# An antibody Fv at a helical face of RelE/StbE

A phenylalanine on a helix, flanked by glutamates and leucines, marked the site studied here on the bacterial mRNA interferase RelE/StbE. The binder was an antibody Fv, and each trial compared a variant with the current lead, the best design up to that point. Every structure and every effect on binding described here was predicted by computation, and none was measured.

Target sequence: MEVVFTKTFLKDLAKVFPVKRRKEIEHFIFEELQLVSSLEEIDFAEKMKGHKNFYKIRFGDYRMGIYRLENRIELKRVLHRKEIYKYFP

Starting design: VH: QVQLVQSGAEVKKPGSSVKVSCKASGYNFTDSVSNWVRQAPGQGLEYLGIILVKSGSTNYNEKFKGRVTITADKSTSTAYMELSSLRSEDTAVYYCARLTFEDGDYDDDEAVWGQGTMVTVSS VL: DVVMTQSPLSLPVTLGQPASISCRSSQSLQLTKELIALYWFQQRPGQSPRRLIYQGSNRDSGVPDRFSGSGSGTDFTLKISRVEAEDVGVYYCMQMLQLPRTFGQGTKLEIK

Co-folded model of the target and the binder:
């Protein structure tokens, strides 16, 4: 699975707190997400109702918003659960 | 101690298969990955593939065109790499490795390599 | 696949002198200032590889401080400030941006 990073996602990721949470998200991206052939293989990934090809992934109080294309996943946002739905999708 | 201990050297005939084992200890095997790399005599490192142990999901280097199969047994903390339709060009040392993105500051992130398993393919 | 190109492939060095190994990637490995998907490994004669540097510039535990990694984007360097006899071996860069992971060709460091 090809994983694509947006500039906005990378800015969000740098602000994730505490550092342990940020490292957990980075581990998921580089050690798990690249291995999936389908987002349905990820138990904590949820399709967003009313938004085709948009998914959210939970990391404690944080949510990662992603956009799924054929063999590509675009990492769009990673924000606190109180903030993400203001900006994602 | 984080360790990866591999099975012993093997001599194989062309056309046969080899299955190398890699027993992990000192970390949470189930929540980790197992990488496989080989090195032909006098040559560089070549990536074979990877398994995410928890899910069994794999990714293989296209160079091997379906000849590589990587599996894991959670109950024994052991990963396996099988290479089929062996050729003389497959003569190499085969390594399992834990190649982590971070250092050990994130619990159990130590990078470690197995001792290597020499596989010799000759008629 | 991300292509990793090392130079030189052979590096004879006098004991006590500095050594420098270059690695170039076919696409950027630098995602942020701190998030760099580049790694360095050392393989001593007859041994398995070991990781020296993670994420471009961070030394692994137990790696002497004479080893340093630097660089950005597509161009990275491993430096040894004063080569010792124990540093003989082959050095590899590797990327973790994409699967399959890919290595440089290796740089064989020898004492001349």
């Amino acid at each position: 699975m090809e994983v694509v990073f947006t500039k906005t996602f990378l800015k969000d990721l740098a602000k994730v707190f505490p550092v342990k949470r940020r490292k957990e998200i980075e581990h998921f991206i580089f050690e798990e997400l690249q291995l999936v052939s389908s987002l349905e293989e990820i138990d904590f990934a949820e399709k967003m109702k009313g938004h085709k090809n948009f998914y959210k992934i939970r990391f404690g109080d944080y949510r990662m918003g992603i956009y799924r294309l054929e063999n590509r996943i675009e990492l769009k946002r990673v924000l606190h659960r109180k903030e993400i739905y203001k900006y994602f999708p | 101690q984080v360790q990866l201990v591999q099975s012993g050297a093997e001599v194989k005939k062309p056309g046969s298969s080899v299955k190398v084992s890699c027993k992990a200890s000192g970390y949470n095997f189930t929540d980790s990955v197992s990488n496989w790399v080989r090195q032909a005599p006098g040559q560089g490192l070549e990536y074979l593939g990877i398994i995410l142990v928890k899910s069994g999901s794999t990714n293989y280097n296209e160079k091997f065109k379906g000849r590589v199969t990587i599996t894991a047994d959670k109950s024994t903390s052991t990963a396996y790499m099988e290479l089929s339709s062996l050729r003389s060009e497959d003569t190499a040392v085969y390594y399992c490795a834990r190649l982590t993105f971070e250092d050990g500051d994130y619990d159990d992130d130590e990078a470690v390599w197995g001792q290597g398993t020499m596989v010799t393919v000759s008629s | 696949d991300v292509v990793m190109t090392q130079s030189p492939l052979s590096l004879p060095v006098t004991l006590g002198q500095p050594a420098s190994i270059s690695c170039r990637s076919s696409q950027s490995l630098q995602l942020t200032k701190e998030l760099i998907a580049l790694y360095w490994f050392q393989q001593r004669p007859g041994q398995s590889p070991r990781r020296l540097i993670y994420q471009g510039s961070n030394r692994d535990s137990g790696v002497p401080d004479r080893f340093s990694g630097s660089g950005s984007g597509t161009d990275f360097t491993l430096k040894i400030s004063r080569v010792e006899a124990e540093d003989v071996g082959v050095y590899y860069c590797m990327q973790m941006l994409q699967l399959p992971r890919t290595f440089g060709q290796g740089t064989k460091l020898e004492i001349k």

Numbering runs sequentially along each chain and follows no antibody convention. Binder residues carry the prefix VH or VL, and all others belong to the target.

In the starting model, VH F101, VL L31 and VL L35 gathered around that phenylalanine, F30. Target L35 lay against VH I50, VH S57 and VL L99, while Q34 formed hydrogen bonds with VL R101 and the backbone of VL L97.

## The loops along the helices

Trial 1 combined VH N59->I, VH F101->V and VH Y106->L, and the calculation disfavored the set. VH I59 made firmer contact with target L35 than the asparagine had. VH V101 kept the F30 contact and the backbone hydrogen bond to E31, but no longer packed against E31. VH L106 gave up the tyrosine's contacts with E24 and H27 and only grazed K23. The loss of aromatic surface may have outweighed the gain, though no change was tested alone.

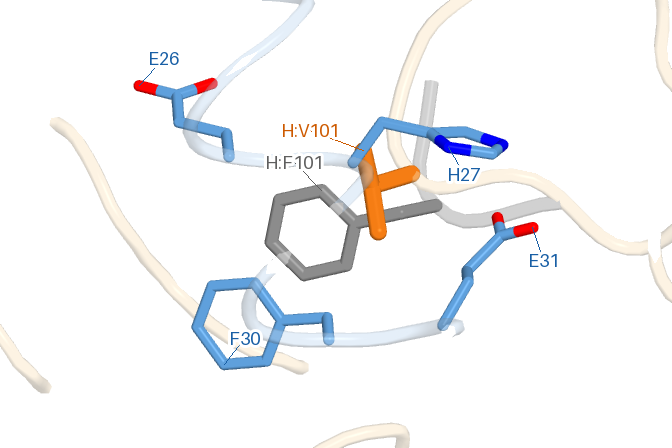
VH F101->V is shown near E26, H27, F30 and E31, with the old side chain gray, the new one orange and target residues blue. In every panel, a dashed line is a polar contact in that particular model; some don't hold up in repeat predictions, and the text doesn't count them.

In trial 2, VH L52->Y was strongly disfavored. The leucine, in CDR-H2, had rested against E32, whose methylene groups offer nonpolar surface below the charge. With tyrosine, the Fv could not be placed reliably on the target. The ring may have been too large for the space, but there was no dependable structure to confirm this.

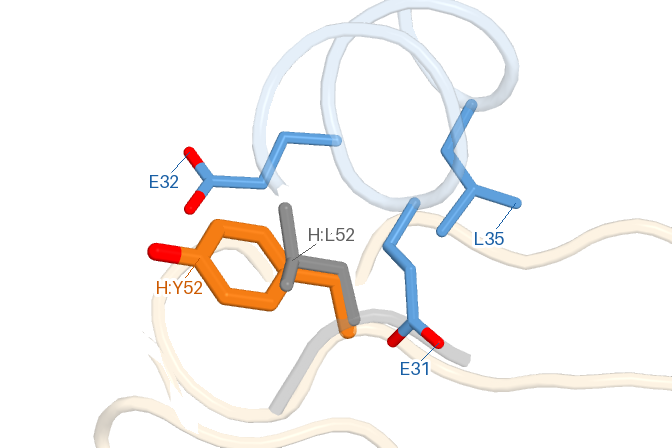
VH L52->Y is shown with target E31, E32 and L35.

Trial 3 made the change VL T32->V in CDR-L1, which the calculation disfavored by a wide margin. The threonine had lain against L10, and the variant had no well-defined binding mode. Valine has nearly the same shape with a methyl in place of the hydroxyl, so polarity may have mattered to this loop. The contacts alone did not explain the result.

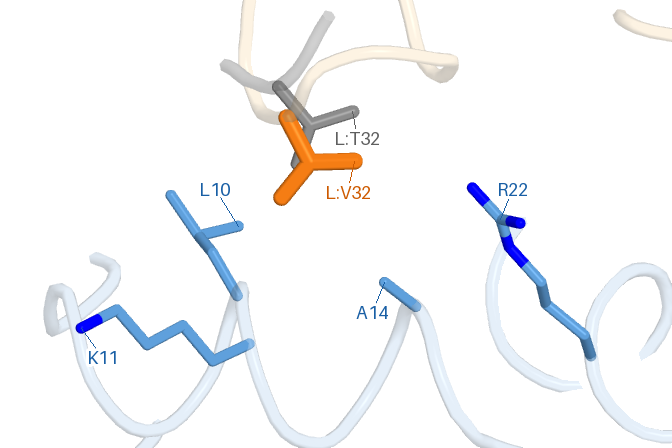
VL T32->V appears beside target L10, K11, A14 and R22.

## The stretch from F30 to E41

Trial 4, VL M96->Q in CDR-L3, was neither favored nor disfavored. Both side chains only brushed F30 and Q34, so exchanging one flexible chain for a more polar one apparently put little at stake. A hydrogen bond appeared elsewhere, between VH S57 and E41, without evident benefit.

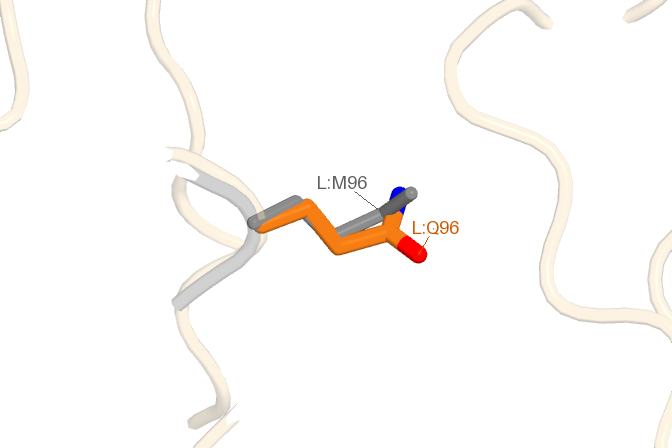
The change VL M96->Q is seen in close-up.

VH V33->N, VH T100->P and VH D103->Y, made together in trial 5, left the prediction about level. In CDR-H1, VH N33 replaced the valine's faint contacts with a hydrogen bond to the backbone of E31. VH P100 skimmed E31 as the threonine had, and VH position 103 made no lasting contact in either form. The starting design remained the current lead.

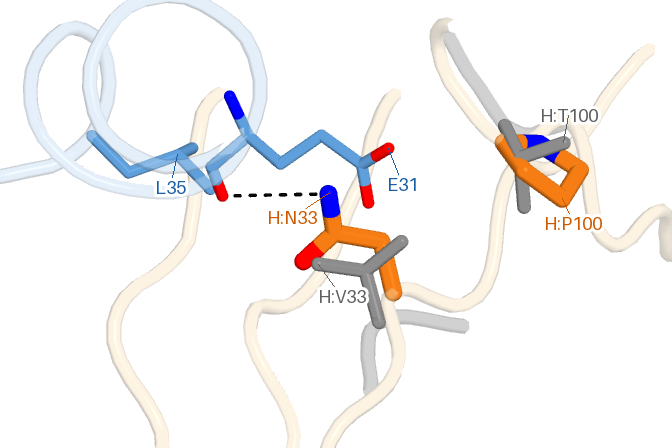
VH V33->N and VH T100->P are shown with target E31 and L35.

Trial 6 brought together VH T30->S, VH S55->Y and VL M96->Y, and the calculation favored the set. Where VH S55 had made no steady contact, the longer tyrosine reached V36 and E41 and hydrogen-bonded to the E41 backbone. VL Y96 settled against F30, which methionine had only brushed, and made a backbone hydrogen bond to Q34. VH position 30 stayed out of contact.

The surroundings adjusted too. VH F101 gained H27, VH V33 met target L35 and VH S57 bonded to E41, while VL T32 eased away from L10 and VL L35 from F30. The tyrosines plausibly helped by spanning gaps, although their contributions could not be separated. All three changes were carried forward in the current lead.

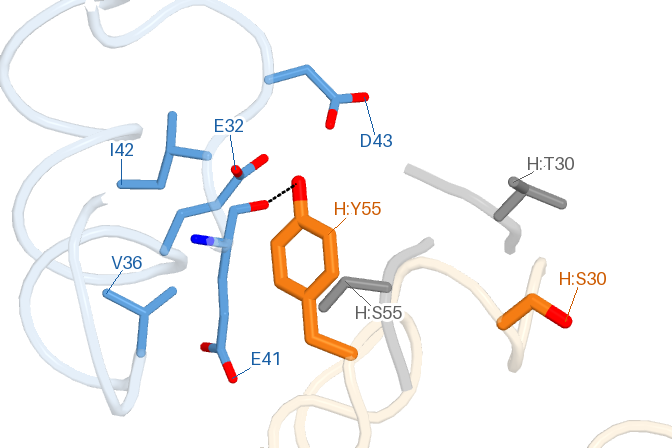
VH S55->Y and VH T30->S are shown with target E32, V36, E41, I42 and D43.

## The patch of F5, L10 and F30

In trial 7, the calculation strongly disfavored VL L31->A. The leucine had bridged F5, L10 and F30, a hydrophobic patch assembled from separate parts of the target sequence. With alanine, no trustworthy complex emerged. A lone methyl group was probably too short to cover the patch, which suggested that this leucine was an anchor.

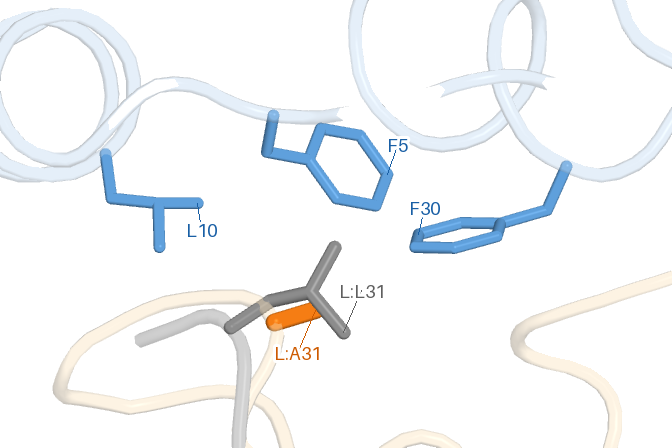
VL L31->A appears with target F5, L10 and F30.

Trial 8 joined VH S34->A, VH D107->P and VL Y96->N, a combination that was heavily disfavored. Neither VH position held the target before or after. VL N96 lost the ring's packing on F30 and the backbone bond to Q34, keeping only glancing contacts. Gains elsewhere, including a hydrogen bond from VH T100 to E31, did not compensate. Uncovering F30 was the most visible cost, but indirect effects of the VH changes remained possible.

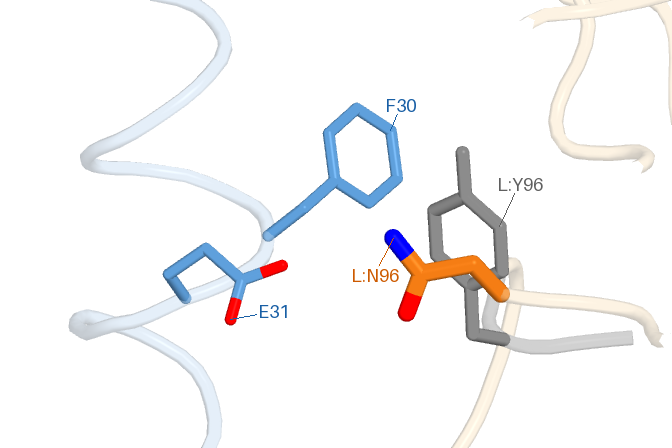
VL Y96->N is shown beside target F30 and E31.

VH N59->W, VL T32->N and VL Q98->Y made up trial 9 and were sharply disfavored. The tryptophan found no stable contact, and the tyrosine lost the glutamine's light touch on E2 and Q34. VL N32 stayed at the margin, near L10 and A14. Elsewhere, VL L99 came off target L35, although VL L97 gained packing on F30 and VL R101 gained hydrogen bonds. These mixed shifts did not readily account for so large a decline.

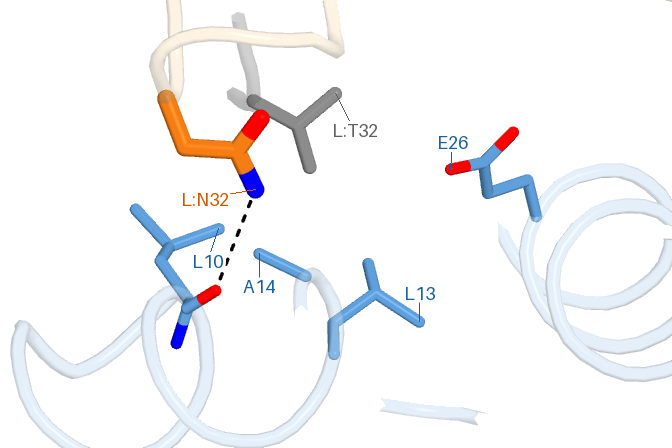
VL T32->N is drawn with target L10, L13, A14 and E26.

Trial 10 introduced VH F101->L, VL Y96->M and VL R101->Y, and the calculation strongly disfavored the result. VH F101 had stretched across E26, H27, F30 and E31, VL Y96 had pressed on F30, and VL R101 had lightly touched F30 and Q34. The variant's position on the target was too uncertain to interpret. Reshaping so much of the enclosure around F30 probably spoiled the fit, but no single change could be blamed.

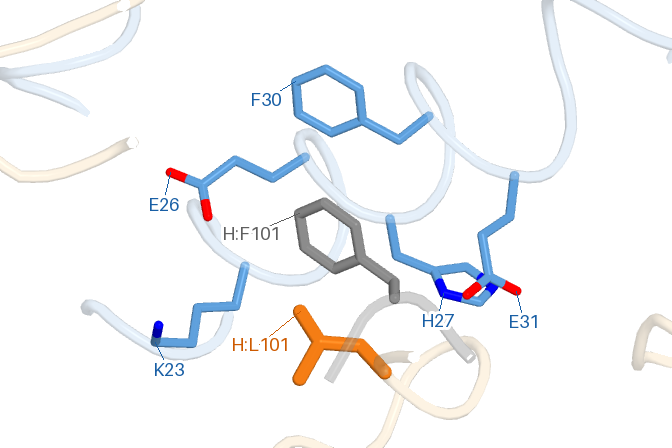
VH F101->L is shown with target K23, E26, H27, F30 and E31.

## The helix end at Q34 and L35

Trial 11 tested VH V33->N alone, and the calculation showed no real preference. Asparagine kept the valine's contact with target L35 and added a hydrogen bond to E31. Polar groups must shed water to pair with each other, which may explain why the bond brought no net gain.

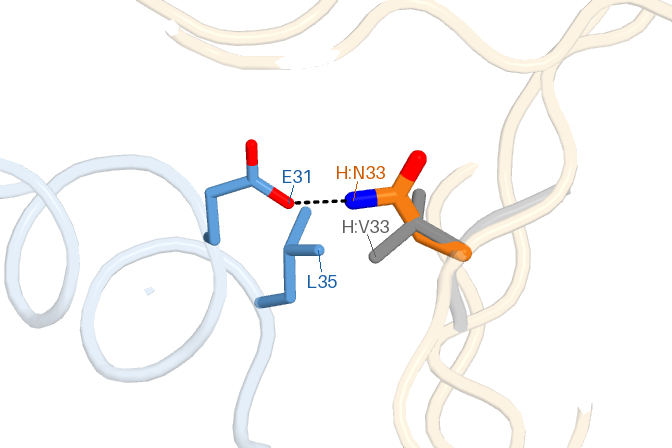
VH V33->N appears next to target E31 and L35.

In trial 12, VL Y96->I, VL L97->T and VL L99->E were together heavily disfavored. VL I96 preserved the tyrosine's contacts. VL T97 kept its backbone bond to Q34 but lost F5, and VL E99 stayed on target L35 but lost Q34. The Fv shifted on the target, separating VH Y55 from V36, VH F101 from E26 and VH V33 from target L35. Replacing CDR-L3 leucines with polar and charged residues probably suited this largely nonpolar surface poorly.

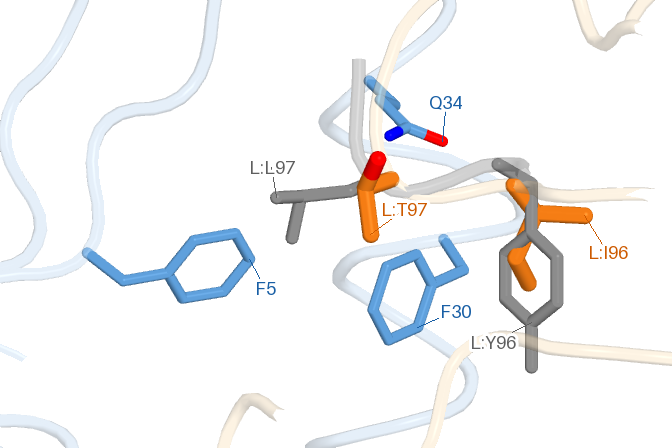
VL Y96->I and VL L97->T are shown with target F5, F30 and Q34.

## CDR-L1 beside E26 and F30

The calculation strongly disfavored VL L35->V in trial 13. The leucine had leaned on E26, and with valine the model offered no reliable arrangement of the complex. Valine is shorter and branches closer to the backbone, so it may have fallen short of the helix or altered the loop. Hydrophobic character alone was apparently not enough.

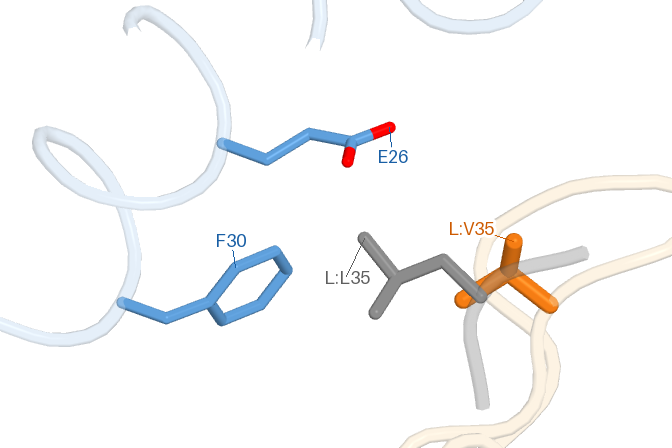
VL L35->V is drawn beside target E26 and F30.

Trial 14 made the change VL A37->L, which was favored by the calculation. Alanine had made no sustained contact, whereas leucine reached F30. VL R101 regained its hydrogen bond to Q34, while VL Y96 lost its backbone bond to that residue and VH V33 loosened from target L35. Because this change came alone, the gain could be assigned to it, most likely through fuller burial of the F30 ring. The variant became the current lead.

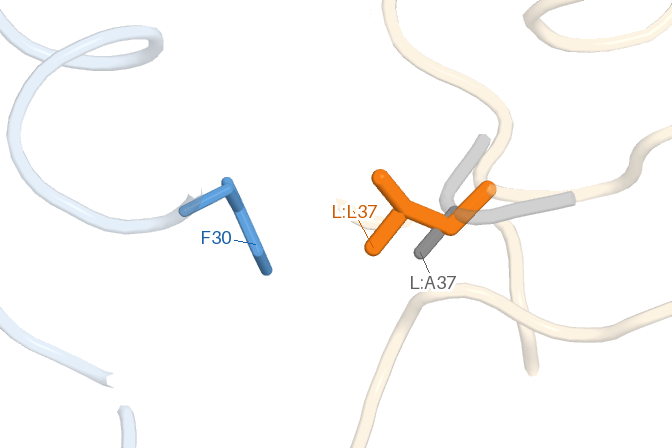
VL A37->L is shown with target F30.

## CDR-H1 and CDR-H3 around E31

VH D107->P, in trial 15, made no appreciable difference to the calculation. Neither residue engaged the target, and CDR-H3 seemed to tolerate both the lost charge and the stiffer backbone. This made the proline a less likely cause of the decline in trial 8.

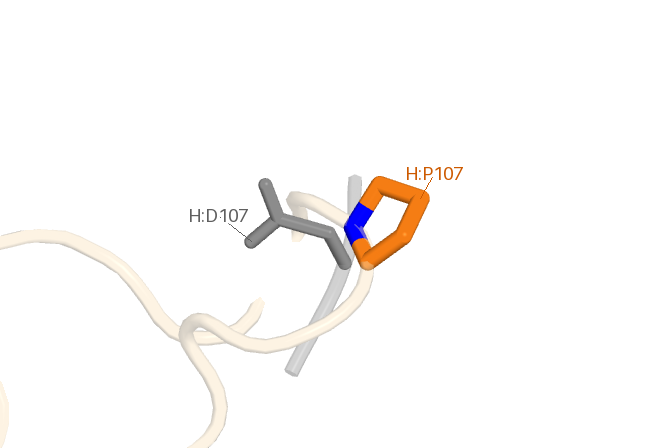
The change VH D107->P is seen in close-up.

Trial 16 applied VH V33->N to the current lead and was neither favored nor disfavored. Valine had only grazed target L35, while asparagine bonded to both the side chain and the backbone of E31. Even this fuller pairing seemed merely to repay the cost of leaving water.

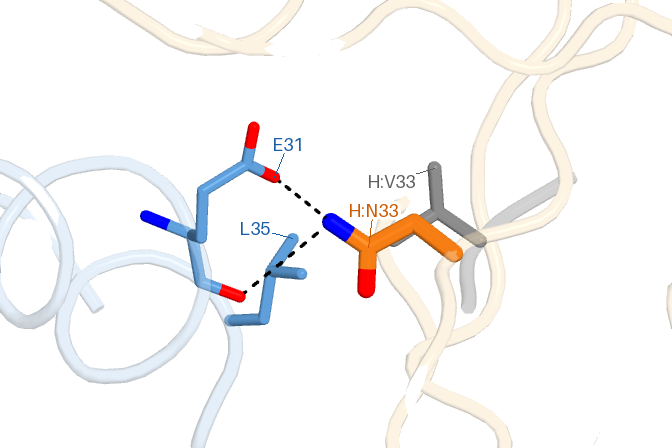
VH V33->N is shown with target E31 and L35.

In trial 17, VH V33->N, VH Y106->S and VH D107->P came out about even with the current lead. VH N33 again bonded to E31, and the CDR-H3 positions had no regular partner before or after. VH Y106 no longer made its starting contacts with E24 and H27, which probably explained why its ring could be spared.

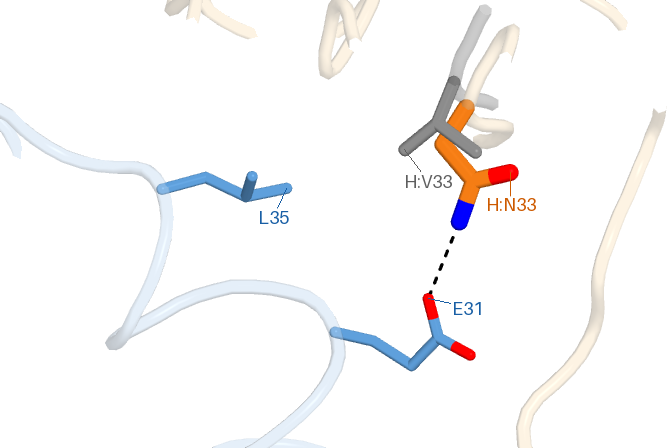
VH V33->N is drawn near target E31 and L35.

Trial 18 combined VH V33->N, VH T100->P and VH Y106->S, and the calculation was essentially indifferent. The asparagine bonded to the E31 backbone, the proline touched E31 as lightly as the threonine had, and the serine stayed clear of the target. None of these changes was retained.

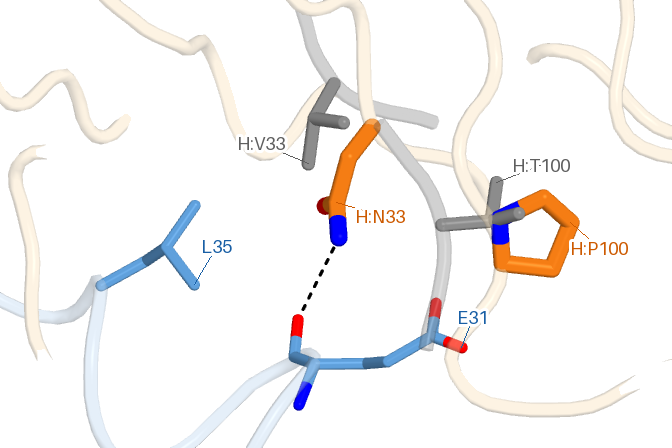
VH V33->N and VH T100->P appear with target E31 and L35.

## The interface as a whole

The best design was that of trial 14, carrying VH T30->S, VH S55->Y, VL A37->L and VL M96->Y. The calculation strongly favored it over the start and predicted its interface with confidence.

Final design: VH: QVQLVQSGAEVKKPGSSVKVSCKASGYNFSDSVSNWVRQAPGQGLEYLGIILVKYGSTNYNEKFKGRVTITADKSTSTAYMELSSLRSEDTAVYYCARLTFEDGDYDDDEAVWGQGTMVTVSS VL: DVVMTQSPLSLPVTLGQPASISCRSSQSLQLTKELILLYWFQQRPGQSPRRLIYQGSNRDSGVPDRFSGSGSGTDFTLKISRVEAEDVGVYYCMQYLQLPRTFGQGTKLEIK

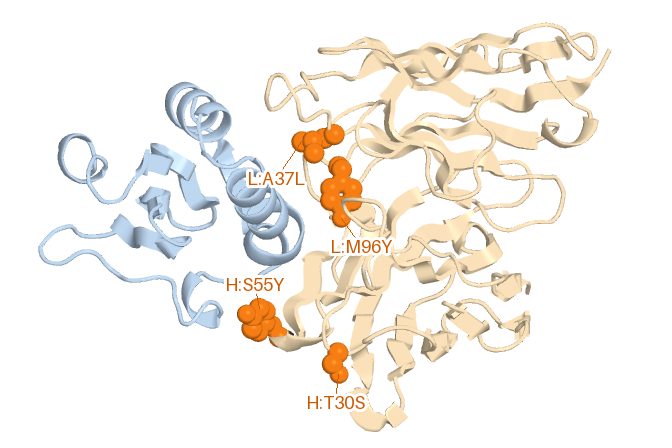
The final complex is shown with the target pale blue, the binder pale orange and the side chains that differ from the start as orange spheres.

The predictions favored a close nonpolar enclosure of F30, with aromatic rings at VH 101 and VL 96 and leucines at VL 31 and VL 37. They also preferred leucine at VL 35, against E26, and at VH 52, against E32. In the best model, VH I50, VH L52 and VL L99 covered target L35, and VH Y55 extended the interface to V36. Polar contacts framed this core: VL R101 and the VL L97 backbone bonded to Q34, and VH S57 to E41. Salt bridges, whose value went untested, joined VH K54 to E32 and VL E34 to R22.

Extra hydrogen bonds to E31 brought no predicted advantage. The changes to avoid, by the calculation, were shortening VL L31 or VL L35, enlarging VH L52 to tyrosine and replacing VL T32 with valine. Combinations that removed the rings beside F30 or made the CDR-L3 leucines polar were also disfavored. Predicted binding improved when the existing hydrophobic contacts were largely kept and side chains that fell just short of the target were enlarged to meet it.